Walking a minibinder across a DUF1795 domain, one mutation at a time

The target is a DUF1795 domain-containing protein from Halomarina, and the binder is an 81-residue helical minibinder. Neither the poses nor the verdicts below were measured: both come out of structure prediction, so whether any of these designs really binds is unknown.

Target sequence: MDGPTRDVRLDRRRLLAGVGATGVTALAGCLGVLTGDEPARFGASAATVPDSTLAATGYGHHRTSESPVTRTYEVAGQSRDVEATNVVAEYERAVEIPLVGRFRAAVFAALSTPQVAVLGETFNPVGEMSTDELLAMVQERYEALRDLRRESERRVTVLGEETRATRYAGTALLLGGDVRVEIFLTITEAVAAGGDFVLGIGAYPRVLDDRDEVTAMLESIRHEG

Starting binder sequence: DDDFFFMGDVLDRFSKKDLAFMVKVLEKFSKGKLDEEAVEKRLEELKKEGKDEFLLFFYEIAKDIFPDDKDFLNMIKKYLQ

The two are predicted to dock like this:
């Protein structure tokens, strides 16, 4: 075991000692981290689409949200709980119809997730997942997505890095399956950005020709870290 | 309540049957497989049923997706008034 392992341990201890001069509550928090009773916490910085791209594509920002996930990892032979907070920026293309309201025609999301890098190892598997594996995670969240099959692949540039974008053809089931919409869904392999992994997801009805708009959205993503 | 995907609040305004009809027409038109006679018959029924808000919605969606397909848009537009 050479210097990086010892340096990480020493840096953690020095950091906590430097903070712990302030009172019982601060000391109790420091002890929890030192003993491994408190999870190690990693927070992603947002990945977002610039306003100029939104104006050019007809998309608008819907919301940006945080999603904490706790996982247990083995680090240097020891189990440790890690809380990783993901950030998802969501965008939509909507049609405003008088007297009826707002119809959401297409959606796009940029996901930013911490790499969880310790001792030169990256523990978040997202960085090595194929688009098929990433799609499976999306489908766990959105069970209404059915029969998604690879339709095409292309290369896009996200945050200055060439990555693979896979388009899937499938079906979205609405209203308990009584309304079925043929869709395309595009998802990228993750790219590294600072201490995070970033990927994009876009979905739209097949009758809508949004391929170029989704590409513009993907290629304009910025990372705030 | 999670609407990551399509149609949002509009799902509460229109019947499942009418929305399914609209989606089917749009998809069949995009594939060059539309039975225009069957579609016009249904559009006439919808007008007689007083579903003017749905017909306007359908027209506006069709126009957003197929802005240059004037014959298709005019087929729907005929039943708006």
């Amino acid at each position: 075991m050479d210097g990086p392992t010892r340096d990480v341990r020493l840096d953690r201890r020095r950091l906590l000692a430097g903070v712990g001069a302030t009172g019982v509550t601060a000391l109790a928090g420091c002890l929890g981290v030192l003993t491994g009773d408190e999870p190690a916490r990693f927070g992603a910085s947002a990945a977002t689409v610039p306003d100029s791209t939104l104006a050019a594509t007809g998309y608008g920002h819907h919301r940006t949200s945080e999603s904490p996930v706790t996982r247990t990892y083995e680090v240097a032979g020891q189990s440790r709980d890690v809380e990783a907070t993901n950030v998802v920026a969501e965008y939509e293309r909507a049609v405003e119809i008088p007297l009826v309201g707002r119809f959401r025609a297409a959606v796009f999301a940029a996901l930013s997730t911490p790499q969880v890098a310790v001792l030169g190892e990256t523990f978040n598997p997202v960085g090595e997942m194929s688009t098929d594996e990433l799609l499976a995670m999306v489908q766990e969240r959105y069970e209404a997505l059915r029969d998604l099959r690879r339709e095409s692949e292309r290369r896009v540039t996200v945050l200055g890095e060439e990555t693979r974008a896979t388009r899937y053809a499938g079906t979205a089931l609405l209203l308990g399956g009584d309304v079925r919409v043929e869709i395309f869904l595009t998802i990228t392999e993750a790219v590294a950005a600072g201490g995070d992994f970033v990927l994009g997801i876009g979905a739209y009805p097949r009758v809508l020709d949004d391929r170029d708009e989704v590409t513009a959205m993907l290629e304009s993503i910025r990372h705030e870290g | 309540d999670d609407d990551f995907f399509f149609m949002g609040d509009v799902l509460d305004r229109f019947s499942k049957k009418d929305l399914a009809f609209m989606v089917k027409v749009l998809e069949k038109f995009s594939k060059g497989k539309l039975d225009e006679e069957a579609v016009e018959k249904r559009l006439e029924e919808l007008k007689k049923e007083g579903k003017d808000e749905f017909l306007l919605f359908f027209y506006e969606i069709a126009k957003d997706i197929f802005p240059d397909d004037k014959d298709f848009l005019n087929m729907i537009k005929k039943y708006l008034q």

The starting design sits on a face of the target built mostly from β-strands, with a helix carrying V207 and L208 along one side. Three parts of the binder do the work. Its N-terminal loop lays F4, F5 and F6 over target residues such as V107, Y142, A203 and P205. Helix 2 runs past the strand holding V181 and E182, with K16 and K31 forming salt bridges to target D178 and E182. Helix 4 puts F57, E60 and I61 against target I97, D64 beside R93 and V95, and I65 against V207 and L208. Between these, binder R13 hydrogen-bonds to the backbone of target L99 and V100. Each design below is compared with the running best at that point.

1. The first mutation is K31M, on helix 2. In the starting design, K31 forms a salt bridge with target E182. Swapping it for methionine keeps a long side chain but drops the positive charge. K31M is predicted to be strongly deleterious, and the starting design stays the running best. The model no longer settles on a dependable placement for the binder, so there are no new contacts to compare. The likely reason is that methionine cannot pair with the negative charge of E182.

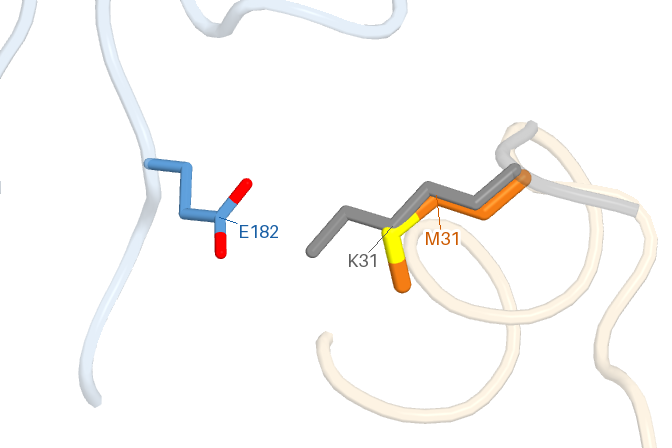
Close-up of K31M, with the old side chain in gray, the new one in orange and target residue E182 in blue. Only one of the repeated predictions is pictured each time, with dashes for its possible hydrogen bonds; the text counts only contacts that most of the models share.

2. Next is E27N, one turn back on the same helix. E27 uses its side chain to hydrogen-bond to the backbone of target E182, and it also rests against E182 and V207. It has a drawback on paper, since its negative charge lies close to that of E182. Asparagine removes the charge and is shorter. Predicted affinity is far lower, and the running best is unchanged. Again the binder has no reliable predicted position, so the new contacts can't be read. Asparagine is probably too short to replace what glutamate does here, and losing the like charge does not make up for it.

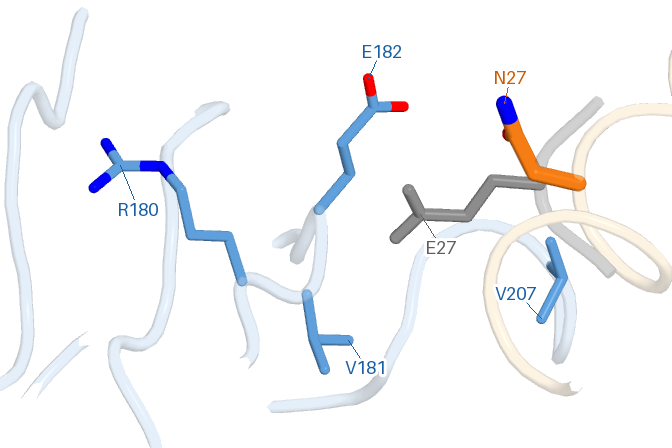
Close-up of E27N on binder helix 2, with target residues R180, V181, E182 and V207 drawn.

3. E60V moves to helix 4, where E60 lies against target I97. Valine trades a charged, flexible side chain for a small oily one, facing an oily neighbor. The mutation is expected to reduce affinity, so it is not carried forward. V60 still touches I97, exactly as E60 does, so the contacts don't explain the loss. One possibility is that valine, branched close to the backbone, suits a helix less well than glutamate.

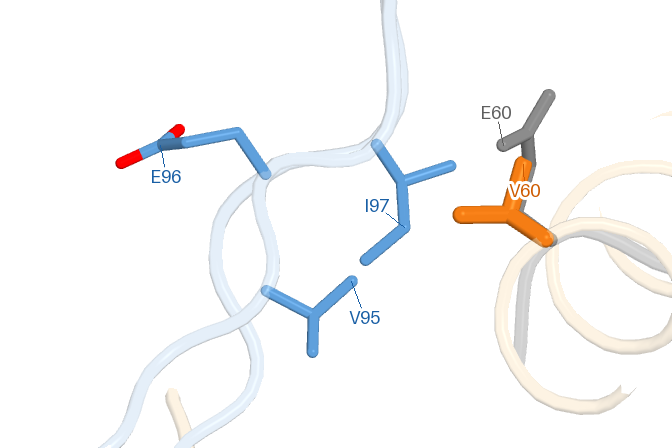
Close-up of E60V on binder helix 4, with target residues V95, E96 and I97 drawn.

4. I65V is about as gentle as a mutation gets: one methylene group fewer, same character. I65 sits near the end of helix 4 and presses against V207 and L208 on the target's helix. Even so, the prediction is deleterious, and the running best keeps isoleucine. V65 reaches the same two residues, so the list of partners is no help. The smaller side chain probably fills the space against V207 and L208 less completely.

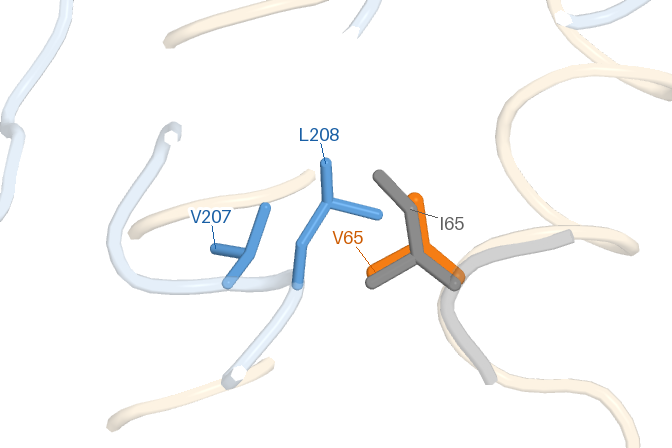
Close-up of I65V on binder helix 4, with target residues V207 and L208 drawn.

5. I61E puts a negative charge in the middle of helix 4's contact surface. The isoleucine it replaces is lodged against target I97 and F103, both hydrophobic. This design is predicted to be much worse than the running best, which stands. No trustworthy pose comes back, so what E61 would touch is unknown. A charged group facing I97 and F103 would have to give up water without an obvious partner, which is the likely problem.

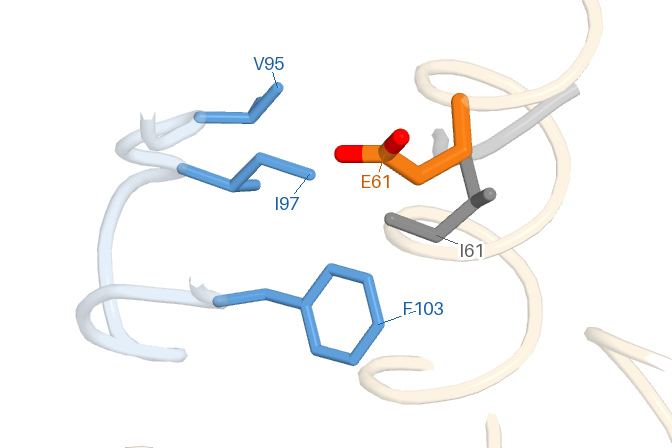
Close-up of I61E on binder helix 4, with target residues V95, I97 and F103 drawn.

6. A20G trims a single methyl group from helix 2. A20 is a minor player at the interface, just brushing target D178 and V179. Predicted affinity is lower all the same, and alanine stays. G20 keeps only a slight contact with V179. Losing so little contact seems a thin explanation; glycine is also known to make helices more flexible, and that may matter more here.

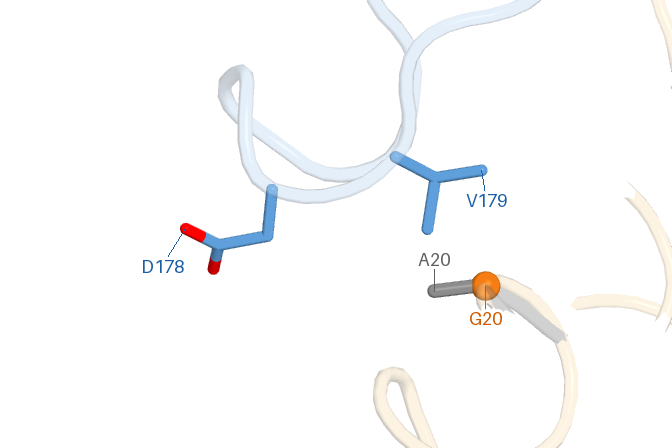
Close-up of A20G on binder helix 2, with target residues D178 and V179 drawn.

7. L26E is also on helix 2, at a residue that has little to do with the target: L26 only skims V207. The mutation replaces an oily side chain with a charged one. It is expected to reduce affinity severely, so the running best is still the starting design. The binder's placement is lost, leaving no new contacts to describe. Since L26 meets so little of the target, the harm may lie inside the binder, where a leucine often helps hold helices together and a glutamate would not.

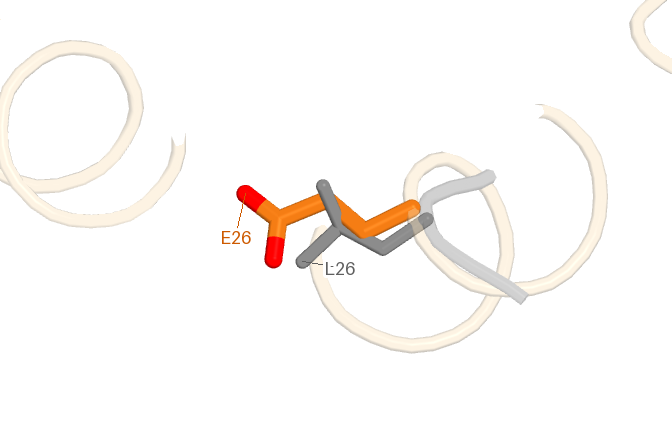
Close-up of L26E on binder helix 2, where no target residue is close enough to be drawn.

8. D64N returns to helix 4. D64 forms a salt bridge with target R93 and leans on V95. Asparagine has nearly the same shape but no charge, so the salt bridge has to go. The mutation is predicted to be beneficial, and D64N becomes the running best. N64 keeps its contact with V95 and makes no listed bond to R93. The contacts alone would not forecast a gain; perhaps the salt bridge pays back less than it costs to strip water from the charged aspartate.

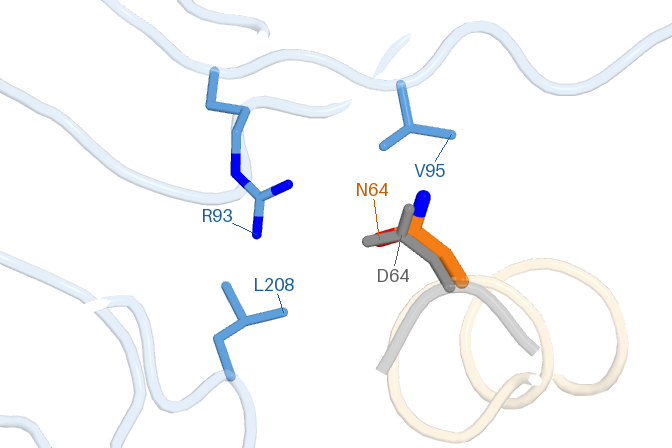
Close-up of D64N on binder helix 4, with target residues R93, V95 and L208 drawn.

9. L19I, tried on the D64N background, shifts a branch point on helix 2. L19 lightly touches target L175 and V179. The prediction is neutral, and the running best does not change. I19 makes firmer contact with both residues, but elsewhere the backbone hydrogen bond between binder D3 and target R104 disappears. Those two changes may offset each other, as leucine and isoleucine are equal in size and similarly oily.

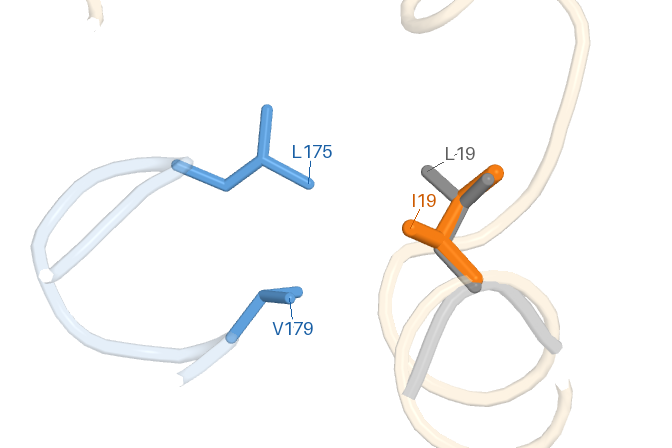
Close-up of L19I on binder helix 2, with target residues L175 and V179 drawn.

10. F4E changes the N-terminal loop. In the running best, F4 lies against target V107, Y142 and L145, so this mutation gives up an aromatic ring on an oily patch for a negative charge. It is predicted to be beneficial, and the running best now carries F4E and D64N. The loop rearranges: E4 rests on target L174, its side chain hydrogen-bonds to the backbone of L175, and its own backbone takes over the hydrogen bond to R104 that D3 had made. Binder F5 picks up Y142 and L145 while letting go of A172 and I183, and F6 adds A106. A likely reading is that the polar residue gains hydrogen bonding while F5 covers much of the patch F4 leaves.

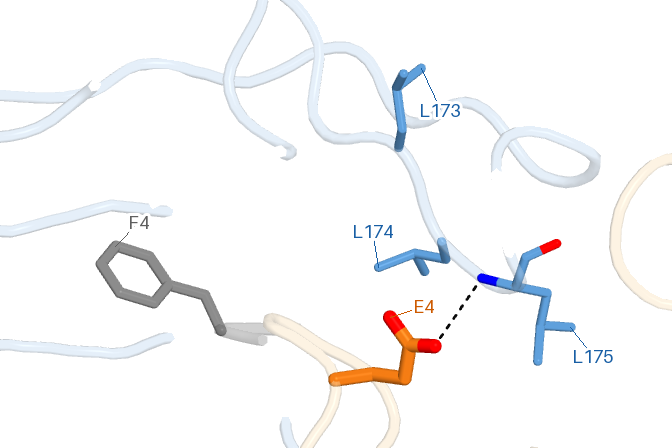
Close-up of F4E in the binder's N-terminal loop, with the old binder laid onto the new pose and target residues L173, L174 and L175 drawn.

11. M7W enlarges a side chain in the same loop. M7 nestles against target F103 and L174, and its backbone pairs with the backbone of R104. Tryptophan is much bulkier. Predicted affinity is lower, so methionine stays. On paper W7 does well: it keeps those contacts, adds V179 and V181, and lets V10 reach F103. However, binder R13 loses its hydrogen bond to the backbone of V100. The bulk of tryptophan may push neighboring parts of the binder slightly out of place.

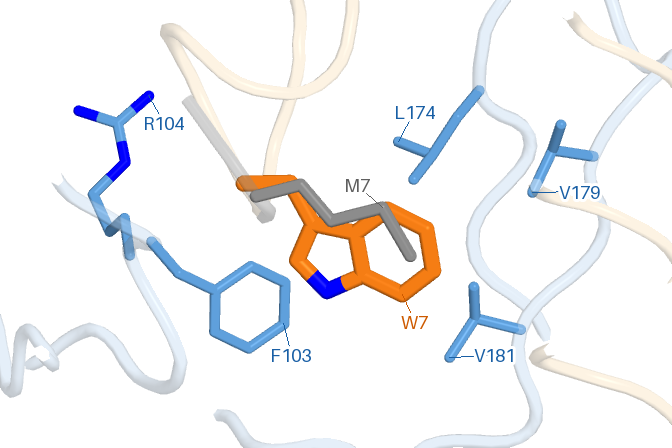
Close-up of M7W in the binder's N-terminal loop, with target residues F103, R104, L174, V179 and V181 drawn.

12. N64F revisits position 64 on helix 4. In the running best, N64 has only a faint contact with target V95. Phenylalanine is larger, aromatic and oily. This mutation is expected to enhance affinity, and the running best becomes F4E + D64F relative to the start. F64 now covers R93, V95, A105 and L208. The probable reason is simple: a large hydrophobic ring makes better use of a mostly hydrophobic surface than a small polar group does.

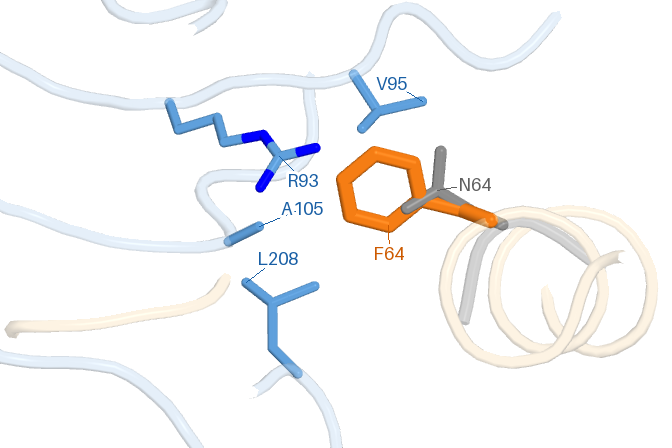
Close-up of N64F on binder helix 4, with target residues R93, V95, A105 and L208 drawn.

13. F6I tests one of the loop's aromatic residues. F6 is surrounded by target A105, A106, A172, I183, A203, Y204 and P205. Isoleucine stays hydrophobic but is smaller and has no ring. The call is neutral, and phenylalanine is kept. I6 touches only V181 and P205, a much shorter list, so the contacts don't explain why nothing is lost. Hydrophobic character may matter more than the ring itself at this position.

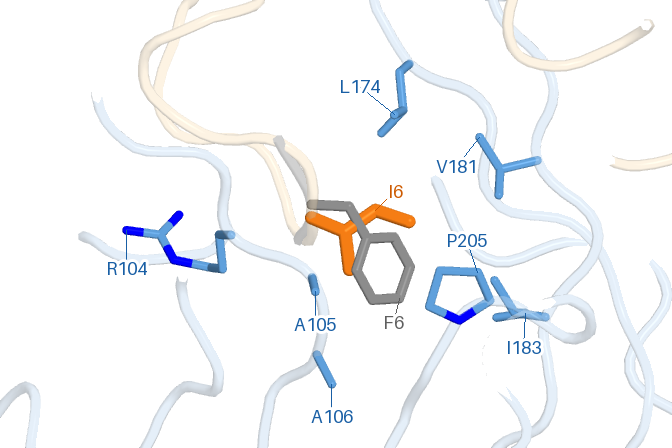
Close-up of F6I in the binder's N-terminal loop, with target residues R104, A105, A106, L174, V181, I183 and P205 drawn.

14. G8Y puts a large aromatic side chain where there was none. G8, at the end of the loop, scarcely meets target R104. The mutation is predicted to be deleterious, and the running best keeps glycine. That happens despite added contacts: Y8 lies on R104, and binder D3 gains a salt bridge with R141. The visible contacts therefore point the wrong way. Glycine can adopt backbone shapes that other residues resist, and the loop may depend on that.

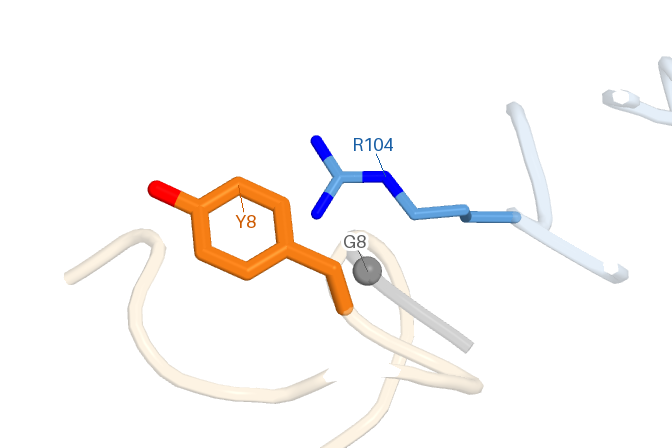
Close-up of G8Y in the binder's N-terminal loop, with target residue R104 drawn.

15. K16F sits at the start of helix 2. K16 forms a salt bridge with target D178 and also lies along D178 and L175. Phenylalanine could in principle favor the leucine, but it cannot answer the aspartate's charge. Predicted affinity drops, and lysine stays. F16 touches D178 only, without the salt bridge and without L175. The loss of charge pairing with D178 is the likely cause.

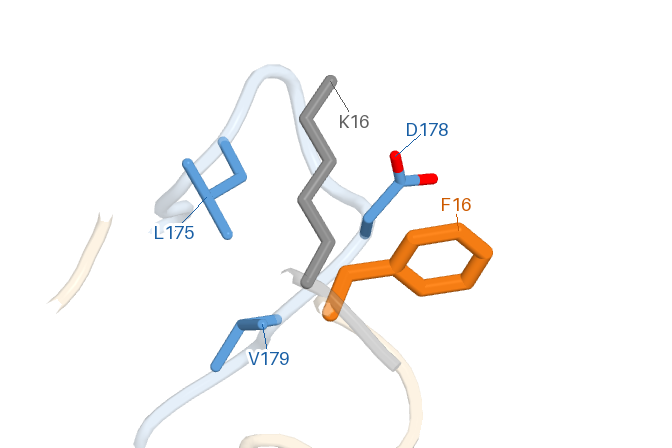
Close-up of K16F on binder helix 2, with target residues L175, D178 and V179 drawn.

16. E4D shortens the glutamate brought in by F4E while keeping its charge. In the running best, E4 has a backbone hydrogen bond to target R104 and rests on L174. The mutation is predicted to be neutral, so E4 remains. D4 keeps the backbone bond to R104 but no longer reaches L174. That contact probably contributes little, and the feature both residues share, a short acidic side chain with the backbone bond intact, seems to be enough.

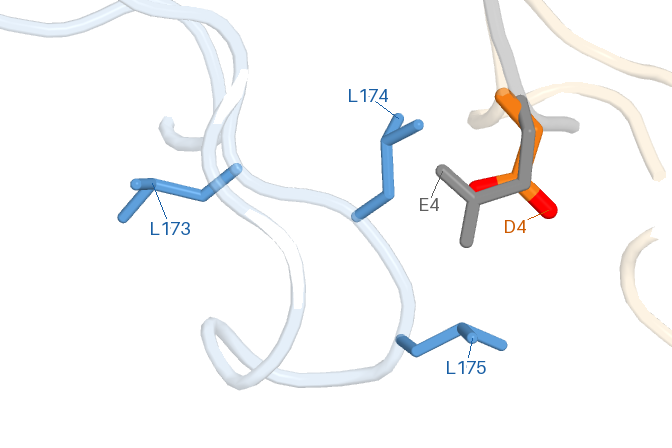
Close-up of E4D in the binder's N-terminal loop, with target residues L173, L174 and L175 drawn.

The overall best is the starting design with F4E + D64F, and its predicted affinity is far higher than the start's.

Final binder sequence: DDDEFFMGDVLDRFSKKDLAFMVKVLEKFSKGKLDEEAVEKRLEELKKEGKDEFLLFFYEIAKFIFPDDKDFLNMIKKYLQ

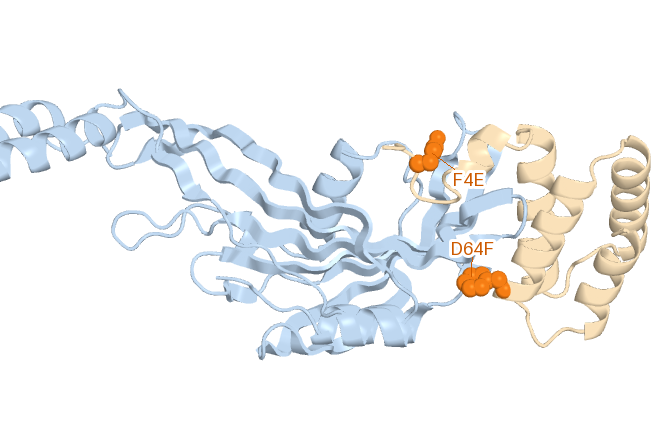
The whole final complex, with the target in pale blue, the binder in pale orange and the side chains that differ from the start as orange spheres.

What does this target want from a binder? The predictions favor a hydrophobic helix 4 over I97, F103, V95 and L208. Position 61 should stay oily, since a glutamate there is badly tolerated. Position 65 does better with isoleucine than with the slightly smaller valine. Position 64 improves from aspartate to asparagine and again to phenylalanine, so a large aromatic is the best choice tried. Oily is not a rule for the whole helix, though: at position 60, glutamate is preferred to valine.

Helix 2 needs charge in the right places. The predictions favor lysine at 16 and 31, facing target D178 and E182, and glutamate at 27, which reaches the backbone of E182. Neutral replacements lose at all three, most heavily at 27 and 31. Positions 20 and 26 barely meet the target, yet glycine at 20 and glutamate at 26 are both predicted to hurt, so residues that may support the binder's own fold deserve care.

In the N-terminal loop, an acidic residue at position 4 is favored over phenylalanine, and aspartate appears to serve as well as glutamate. Position 6 accepts phenylalanine or isoleucine. Positions 7 and 8 are better left as methionine and glycine, because bulky aromatics there add contacts and still lose. That is the broader caution: on this surface, more contacts do not reliably mean higher predicted affinity, and a salt bridge can be worth keeping at one position and worth giving up at another.